A nanobody against a YCII-related protein from Actinomycetes

The surface covered by this nanobody comprised the side of a helix, the neighboring β-strands and adjoining loops of a YCII-related domain-containing protein from Actinomycetes. It mixed aromatic and aliphatic side chains with charged ones. All structures and binding effects described here came from computation rather than measurement.

Target sequence: MANPTHVLVHRYTPGTGPQEGTTELDAEMRVWAELDAQLRKAGQLVEGWALSDATATFGNTGTAASSQVVFALHAVAVDSDEAAQQLAARMPHLDYGSTTVHPVMS

Starting nanobody: QVQLVESGGGLVQAGGSLRLSCTASGYLFPINAAAWYRQAPGKERELVAAIDSRGSTTYADSVKGRFTISRDNTKNTVSLQMDSLKPEDTAVYYCNALFIYPPHNIEFDFWGQGTQVTVSS

Structure prediction before any mutation:
Amino acid sequence: MANPTHVLVHRYTPGTGPQEGTTELDAEMRVWAELDAQLRKAGQLVEGWALSDATATFGNTGTAASSQVVFALHAVAVDSDEAAQQLAARMPHLDYGSTTVHPVMS
Amino acid sequence: QVQLVESGGGLVQAGGSLRLSCTASGYLFPINAAAWYRQAPGKERELVAAIDSRGSTTYADSVKGRFTISRDNTKNTVSLQMDSLKPEDTAVYYCNALFIYPPHNIEFDFWGQGTQVTVSS
């Protein structure tokens, strides 16, 4: 099992995204399937999590509260920051959400 | 799309053991909940074992103490360890998995093609 090199953090704006039973959802799920096949074949997927809404928030939220919430994480093993960025750019939710790329500190 | 592939079935003598495995592909996230069902010829499909997102398990009375369901999220795999097998355990065993896509909490419910388990006396 490879050690992760990057964590991709996926966020979306609540109330946005494709609805159940739509061709937009079908297309989005095909992209996830393509990414799964690619990462699995290359041995690049270390782990993934789908996350529920946060149940609690601690600390100072500051002045820059975001309307986007985290819905998933992927830990990946790729060869470079550029490879991680190219992977993130292919995520299917980027029209209504975001992905941040975090190199793992060693 | 998501594909569930069962393996590990076969022929075994009574008192023996088998380990069934079900692996999900085509979705980058772990299985949310999973179950094993079985169906013998001419009978209704019945729940054998289930495991939820928190790891809590449920078993049919007929298999309690003999079967163990488990999951491995890193391999996106659900397994059924079947010990002390009896001829009445003979059936096609089906994997069932629930996935939840958090935008809009969309549920996807998938079934494998089934794997035959035959227990001879």

Residues are numbered sequentially along each chain, not by an antibody convention. Initially, the binder's CDR1 set Leu28 and Phe29 against the target's Trp32 and the strands beside it, while CDR3 reached the target's Tyr12, Phe71 and the loop around Gln19. Each step mutated the incumbent, the best design up to that point.

The first step introduced G26S/I106Q, and the modeled complex suggested much tighter binding than at the start. Gly26 had offered only a backbone hydrogen bond to the target's Asp36, whereas Ser26 lay against the target's Arg40 and hydrogen-bonded to it. In CDR3, Gln106 kept the isoleucine's contacts with the target's Glu20 and Leu25, added Gln19, and bonded to the backbone of Pro18. The pose also shifted, so this step alone could not apportion the gain. Both mutations were carried forward.

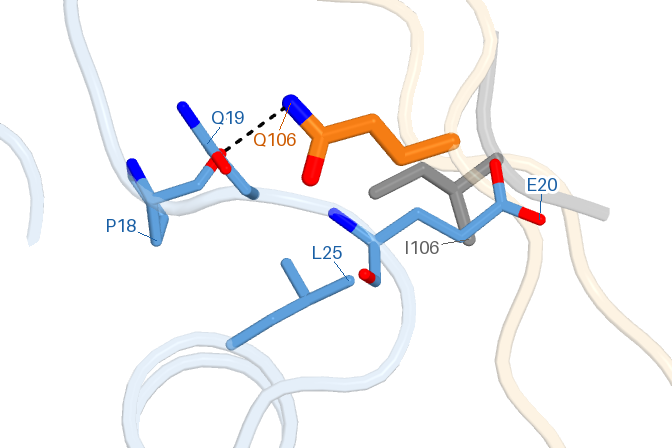
I106Q beside the target's Pro18, Gln19, Glu20 and Leu25, with the old side chain gray, the new one orange and target residues blue. The close-ups each come from a single predicted structure, whose polar contacts are dashed; some don't hold up in repeat predictions, and the text doesn't count them.

With S26G, the predicted interface was far poorer than the incumbent's. Restoring glycine removed the hydroxyl that had engaged the target's Arg40, and the binder could no longer be placed reliably. Glycine also loosens a backbone, so the loss may have involved loop shape as well as contact. Gln106 by itself did not sustain the earlier gain.

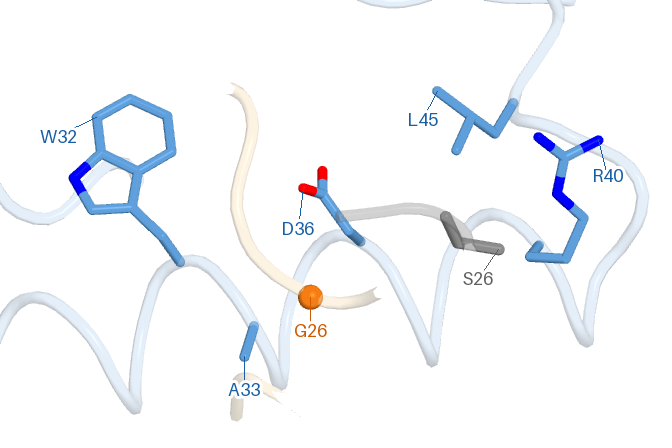
S26G, laid onto the earlier design's pose, near the target's Trp32, Ala33, Asp36, Arg40 and Leu45.

The L28F/P103F variant was predicted to underperform the incumbent by a wide margin. The binder's Leu28 had nestled among the target's Trp32, Gly48, Trp49 and Ala72, and its Pro103 had rested on the target's Tyr12 and Phe71. With phenylalanines at both sites, no dependable pose emerged. Either ring might have crowded its site, and replacing proline would also have freed the CDR3 backbone, but these effects could not be separated.

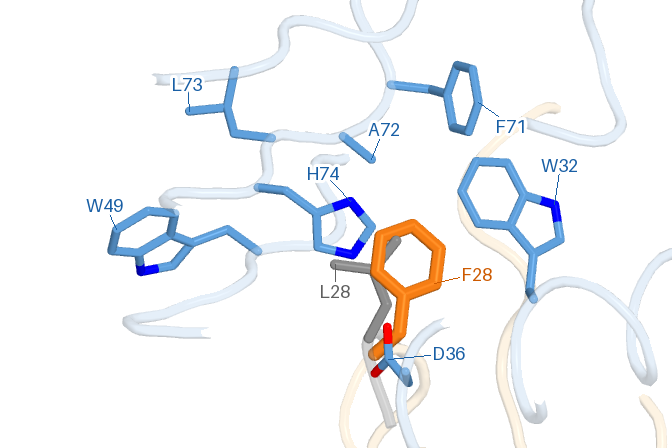
L28F among the target's Trp32, Asp36, Trp49 and Phe71 to His74.

In silico, the affinity of the L28G variant fell far below the incumbent's, and its placement on the target was uncertain. Glycine could in principle have kept the binder's backbone hydrogen bond to the target's Asp36, but it had nothing to fill the space between Trp32 and the strands. The leucine side chain therefore appeared to be a hydrophobic anchor.

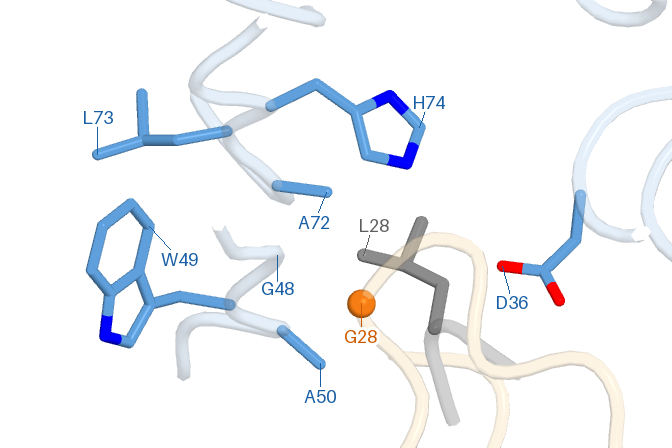
L28G with the target's Asp36, Gly48 to Ala50 and Ala72 to His74.

Y101H was predicted to be strongly unfavorable for binding. In CDR3, Tyr101 had hydrogen-bonded to the target's Glu28 and Tyr96 while leaning on Met29 and Phe71. The histidine variant gave no credible complex. Although histidine is aromatic and can form hydrogen bonds, it is shorter and more polar, and probably could not match the tyrosine's combination of reach and nonpolar surface.

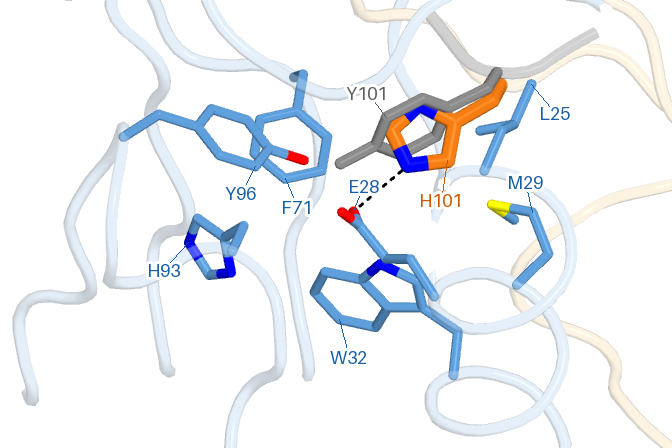
Y101H amid the target's Leu25, Glu28, Met29, Trp32, Phe71, His93 and Tyr96.

For Q106I, the modeled complex suggested essentially unchanged binding. Isoleucine still touched the target's Glu20 and Leu25 but gave up Gln19 and the hydrogen bond to Pro18, and the binder's Glu107 lost its hold on Glu20. These interactions were evidently worth little on balance. Together with S26G, this result pointed to Ser26 as the source of the first gain. The incumbent kept Gln106.

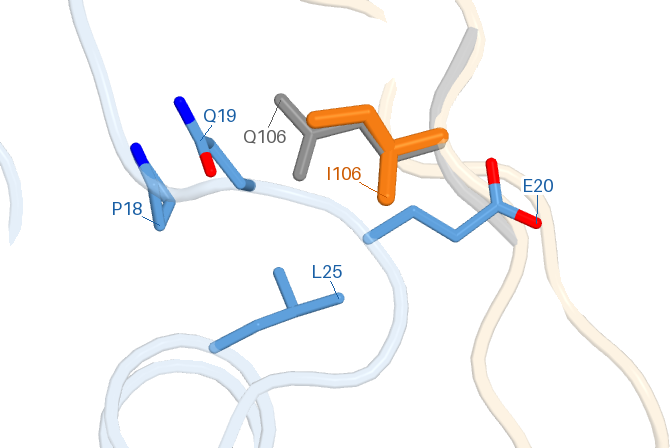
Q106I next to the target's Pro18, Gln19, Glu20 and Leu25.

S26W/Q106Y gave a predicted interface much worse than the incumbent's. Trp26 traded the serine's bond to Arg40 for contact with the target's Trp32, Ala33 and Asp36, and the binder's Tyr27 lost its interactions with Met29 and Trp32 on that helix. Tyr106 covered the same target residues as glutamine, apart from the bond to Pro18. The indole may have been too bulky, but neither mutation was tested alone.

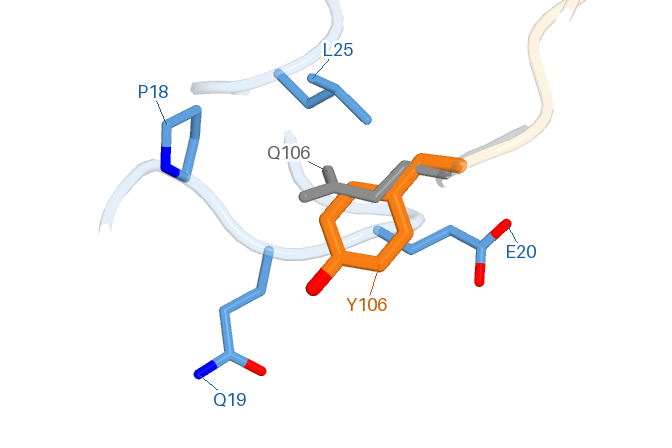
Q106Y alongside the target's Pro18, Gln19, Glu20 and Leu25.

Assessed computationally, S26N/Q106I fell well short of the incumbent. Asn26 lost the bond to the target's Arg40 and only grazed Trp32, Ala33 and Asp36, while Ile106 again retained Glu20 and Leu25. Because Q106I alone had been neutral, asparagine was the likelier cause. Its polar amide seemed to find neither a bonding partner nor a close fit against the helix.

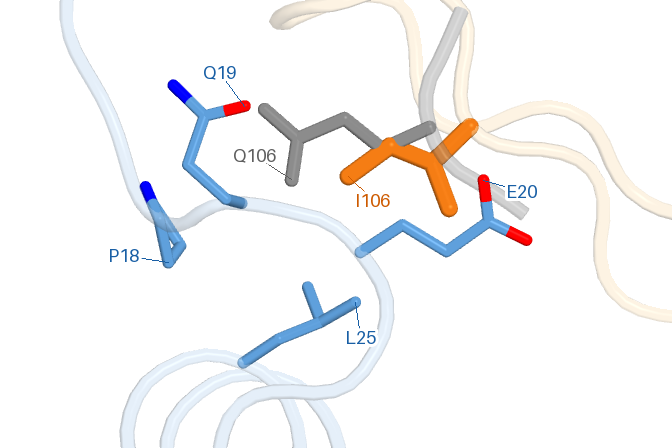
Q106I and the target's Pro18, Gln19, Glu20 and Leu25.

The computed affinity of the Q106E variant declined sharply. Glutamate occupied much the same place as glutamine, against the target's Gln19, Glu20 and Leu25, and bonded to the backbone of Glu20 instead of Pro18. It also brought a negative charge close to the Glu20 carboxylate. Since both glutamine and isoleucine had been accepted here, repulsion was the most plausible explanation.

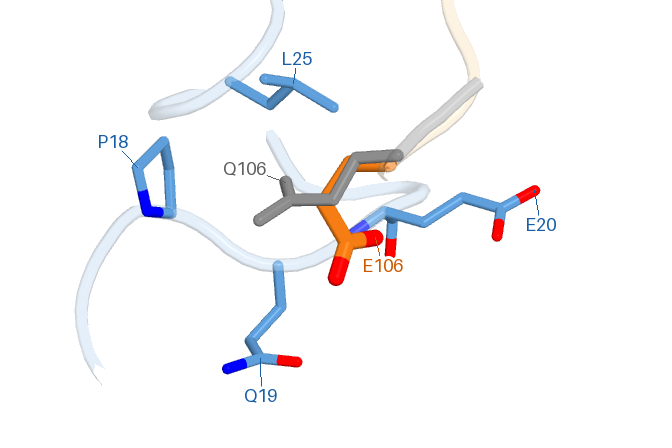
Q106E near the target's Pro18, Gln19, Glu20 and Leu25.

S26A/F29Y was computed to be highly unfavorable for binding. Lacking the hydroxyl, Ala26 made no hydrogen bond to the target's Arg40 and merely brushed it and Asp36. The binder's Tyr29 lay on the target's Trp32 and Ala50, as phenylalanine had. One hydroxyl had thus been removed from a polar contact and another added at a nonpolar one, and either change could have been costly.

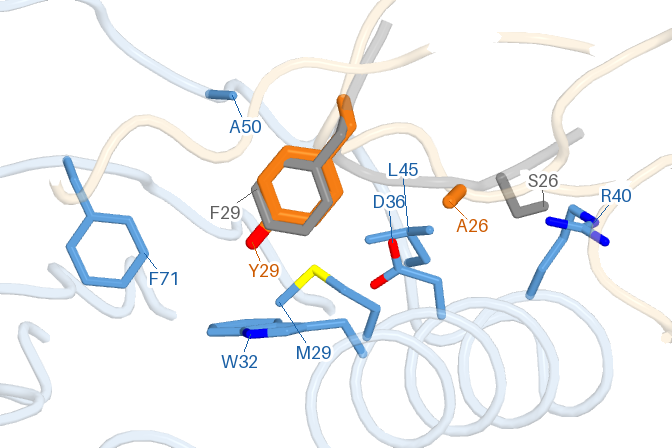
S26A/F29Y with the target's Met29, Trp32, Asp36, Arg40, Leu45, Ala50 and Phe71.

Modeling of Y27H/F29L suggested much looser binding, and no pose could be trusted. The binder's Tyr27 had bonded to the backbone of the target's Met29 and lain along Trp32 and Ala33, while its Phe29 had met Trp32 and Ala50. Shrinking both residues presumably stripped much of the aromatic cover from Trp32, though their separate contributions remained unknown.

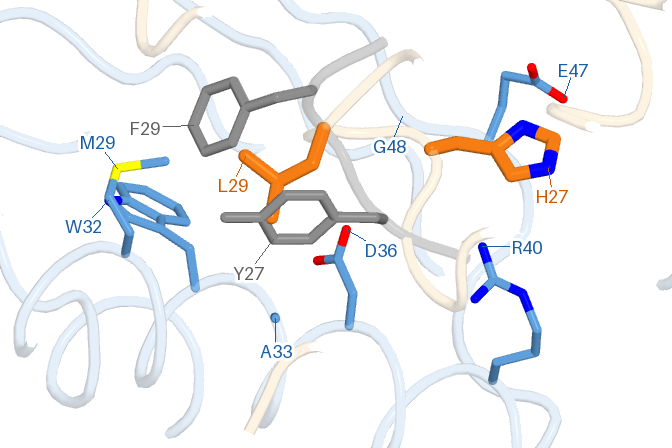
Y27H/F29L near the target's Met29, Trp32, Ala33, Asp36, Arg40, Glu47 and Gly48.

With F29Y alone, the predicted interface was far inferior to the incumbent's. Tyrosine kept the contact with the target's Trp32 but lost Ala50, and the binder's Ser26 switched its hydrogen bond from the target's Arg40 to Asp36. The added hydroxyl, which gained no partner, seemed ill suited to this nonpolar site. This mutation could by itself have accounted for the S26A/F29Y result, leaving the effect of alanine unresolved.

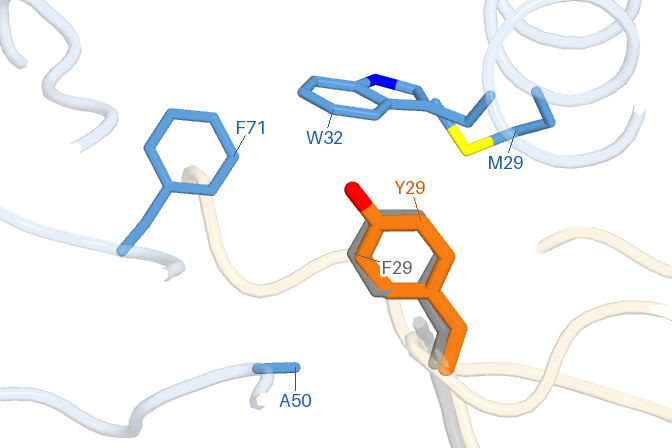
F29Y beside the target's Met29, Trp32, Ala50 and Phe71.

The Y101I/F108H variant was predicted to perform far below the incumbent, and its binding mode was left unresolved. Isoleucine could not supply the tyrosine's hydrogen bonds to the target's Glu28 and Tyr96, and histidine put a more polar ring where the binder's Phe108 had touched the target's Met29. Both original residues had covered that methionine, so the pair may have weakened a shared hydrophobic patch.

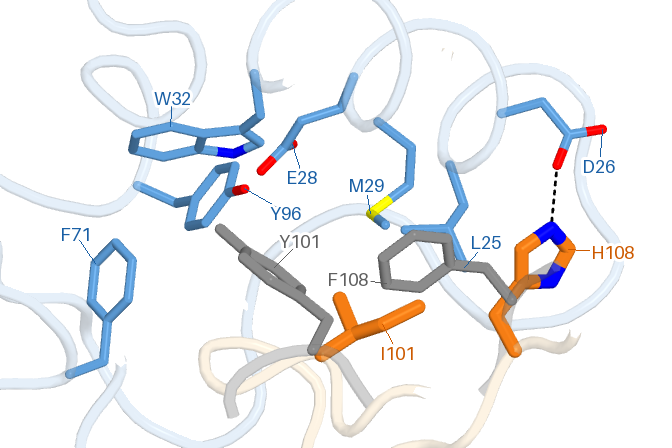
Y101I/F108H with the target's Leu25, Asp26, Glu28, Met29, Trp32, Phe71 and Tyr96.

In silico, the affinity of the S26V variant improved on the incumbent's. Valine abandoned the serine's bond to the target's Arg40 and settled against Trp32 and Ala33. The binder's Tyr27 moved from the target's Met29 and Trp32 to Asp36, where its backbone formed a hydrogen bond. The serine's bond had therefore been replaceable. A compact, branched, nonpolar side chain apparently fitted the helix well, and may also have steadied CDR1. This variant became the incumbent.

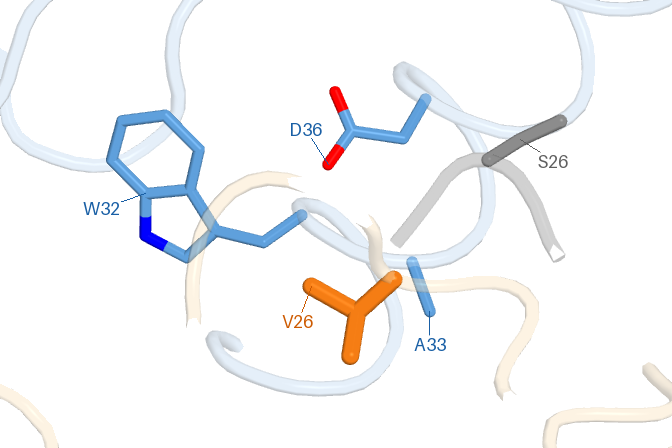
S26V, with the old binder laid onto the new pose, beside the target's Trp32, Ala33 and Asp36.

L28E/F29Y was predicted to be very unfavorable relative to the new incumbent. Glutamate at binder position 28 retained most of the leucine's neighbors and the backbone pairing with the target's Ala50, and even hydrogen-bonded to His74. However, it placed a charge in a largely nonpolar pocket, close to the target's acidic Asp36. The binder's Tyr29 still met Trp32 and Ala50. As F29Y had already been harmful alone, the cost of the glutamate was plausible but unproven.

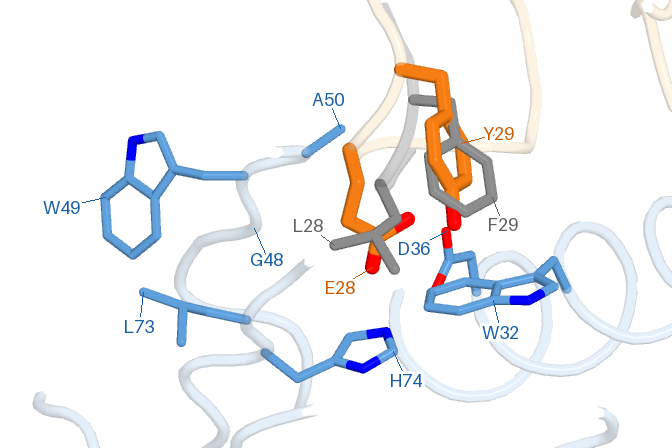
L28E/F29Y among the target's Trp32, Asp36, Gly48 to Ala50, Leu73 and His74.

For Y101I/N105H, the modeled complex suggested greatly weakened binding. Ile101 touched only the target's Met29, forfeiting the tyrosine's bonds to Glu28 and Tyr96 and its contacts with Trp32 and Phe71. Asn105 had scarcely reached the target's Glu20, whereas His105 hydrogen-bonded to Tyr12 and Asp53. The new bonds did not rescue the variant. Loss of the tyrosine was a likely cause, consistent with Y101H, although the histidine could have contributed.

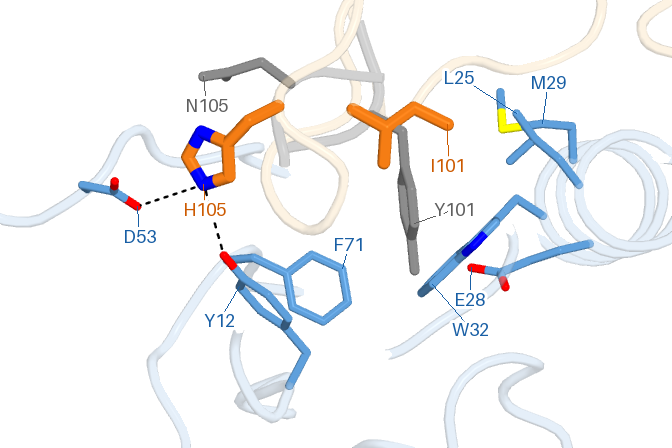
Y101I/N105H with the target's Tyr12, Leu25, Glu28, Met29, Trp32, Asp53 and Phe71.

N105H/E107N produced a predicted interface far worse than the incumbent's. Here His105 only skimmed the target's Asp53. The binder's Glu107 had bonded through its backbone to the target's Glu20 despite their like charges, and Asn107 removed that repulsion while still bonding to Glu20. The binder's Phe110 lost contact with the target's Arg30, but the contacts did not readily explain so large a decline.

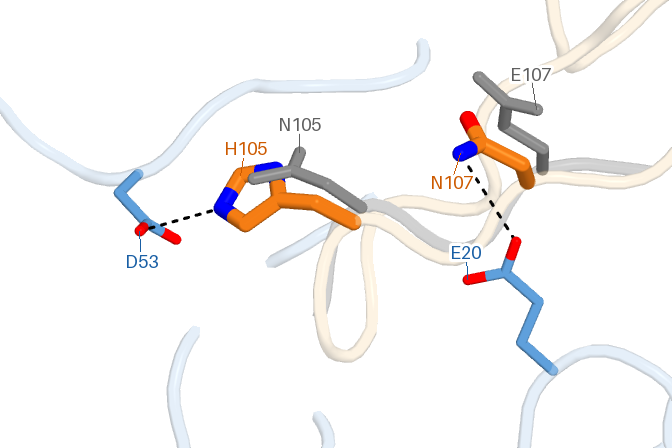
N105H/E107N near the target's Glu20 and Asp53.

The best design overall was the one obtained with S26V, which differed from the start by G26V/I106Q. It was predicted to bind far better than the starting nanobody, with a confidently modeled interface.

Final nanobody: QVQLVESGGGLVQAGGSLRLSCTASVYLFPINAAAWYRQAPGKERELVAAIDSRGSTTYADSVKGRFTISRDNTKNTVSLQMDSLKPEDTAVYYCNALFIYPPHNQEFDFWGQGTQVTVSS

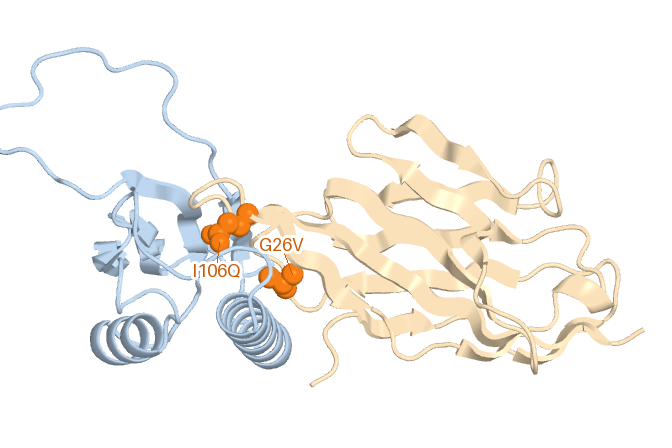
The whole final complex, with the target pale blue, the binder pale orange and the side chains that differ from the start as orange spheres.

The predictions favored a binder that gripped the target's Trp32 and adjacent strands with CDR1. Binder position 26 did best with valine against the helix, followed by serine. Position 28 called for leucine in the pocket beside Trp32, Gly48 and Trp49, and position 29 for phenylalanine without an added hydroxyl. Tyr27, which ended against the target's Asp36 and Glu47, was never varied alone.

In CDR3, the predictions favored tyrosine at position 101, joining hydrogen bonds to the target's Glu28 and Tyr96 with nonpolar contact on Met29, Trp32 and Phe71. Pro102 and Pro103 on the target's Phe71, and Phe108 and Phe110 on its Met29, supported the modeled interface, though their individual worth was untested. Position 106 accepted glutamine or isoleucine. The clearest changes to avoid were glycine at 26 or 28, tyrosine at 29, histidine at 101, and glutamate at 106 beside the target's Glu20.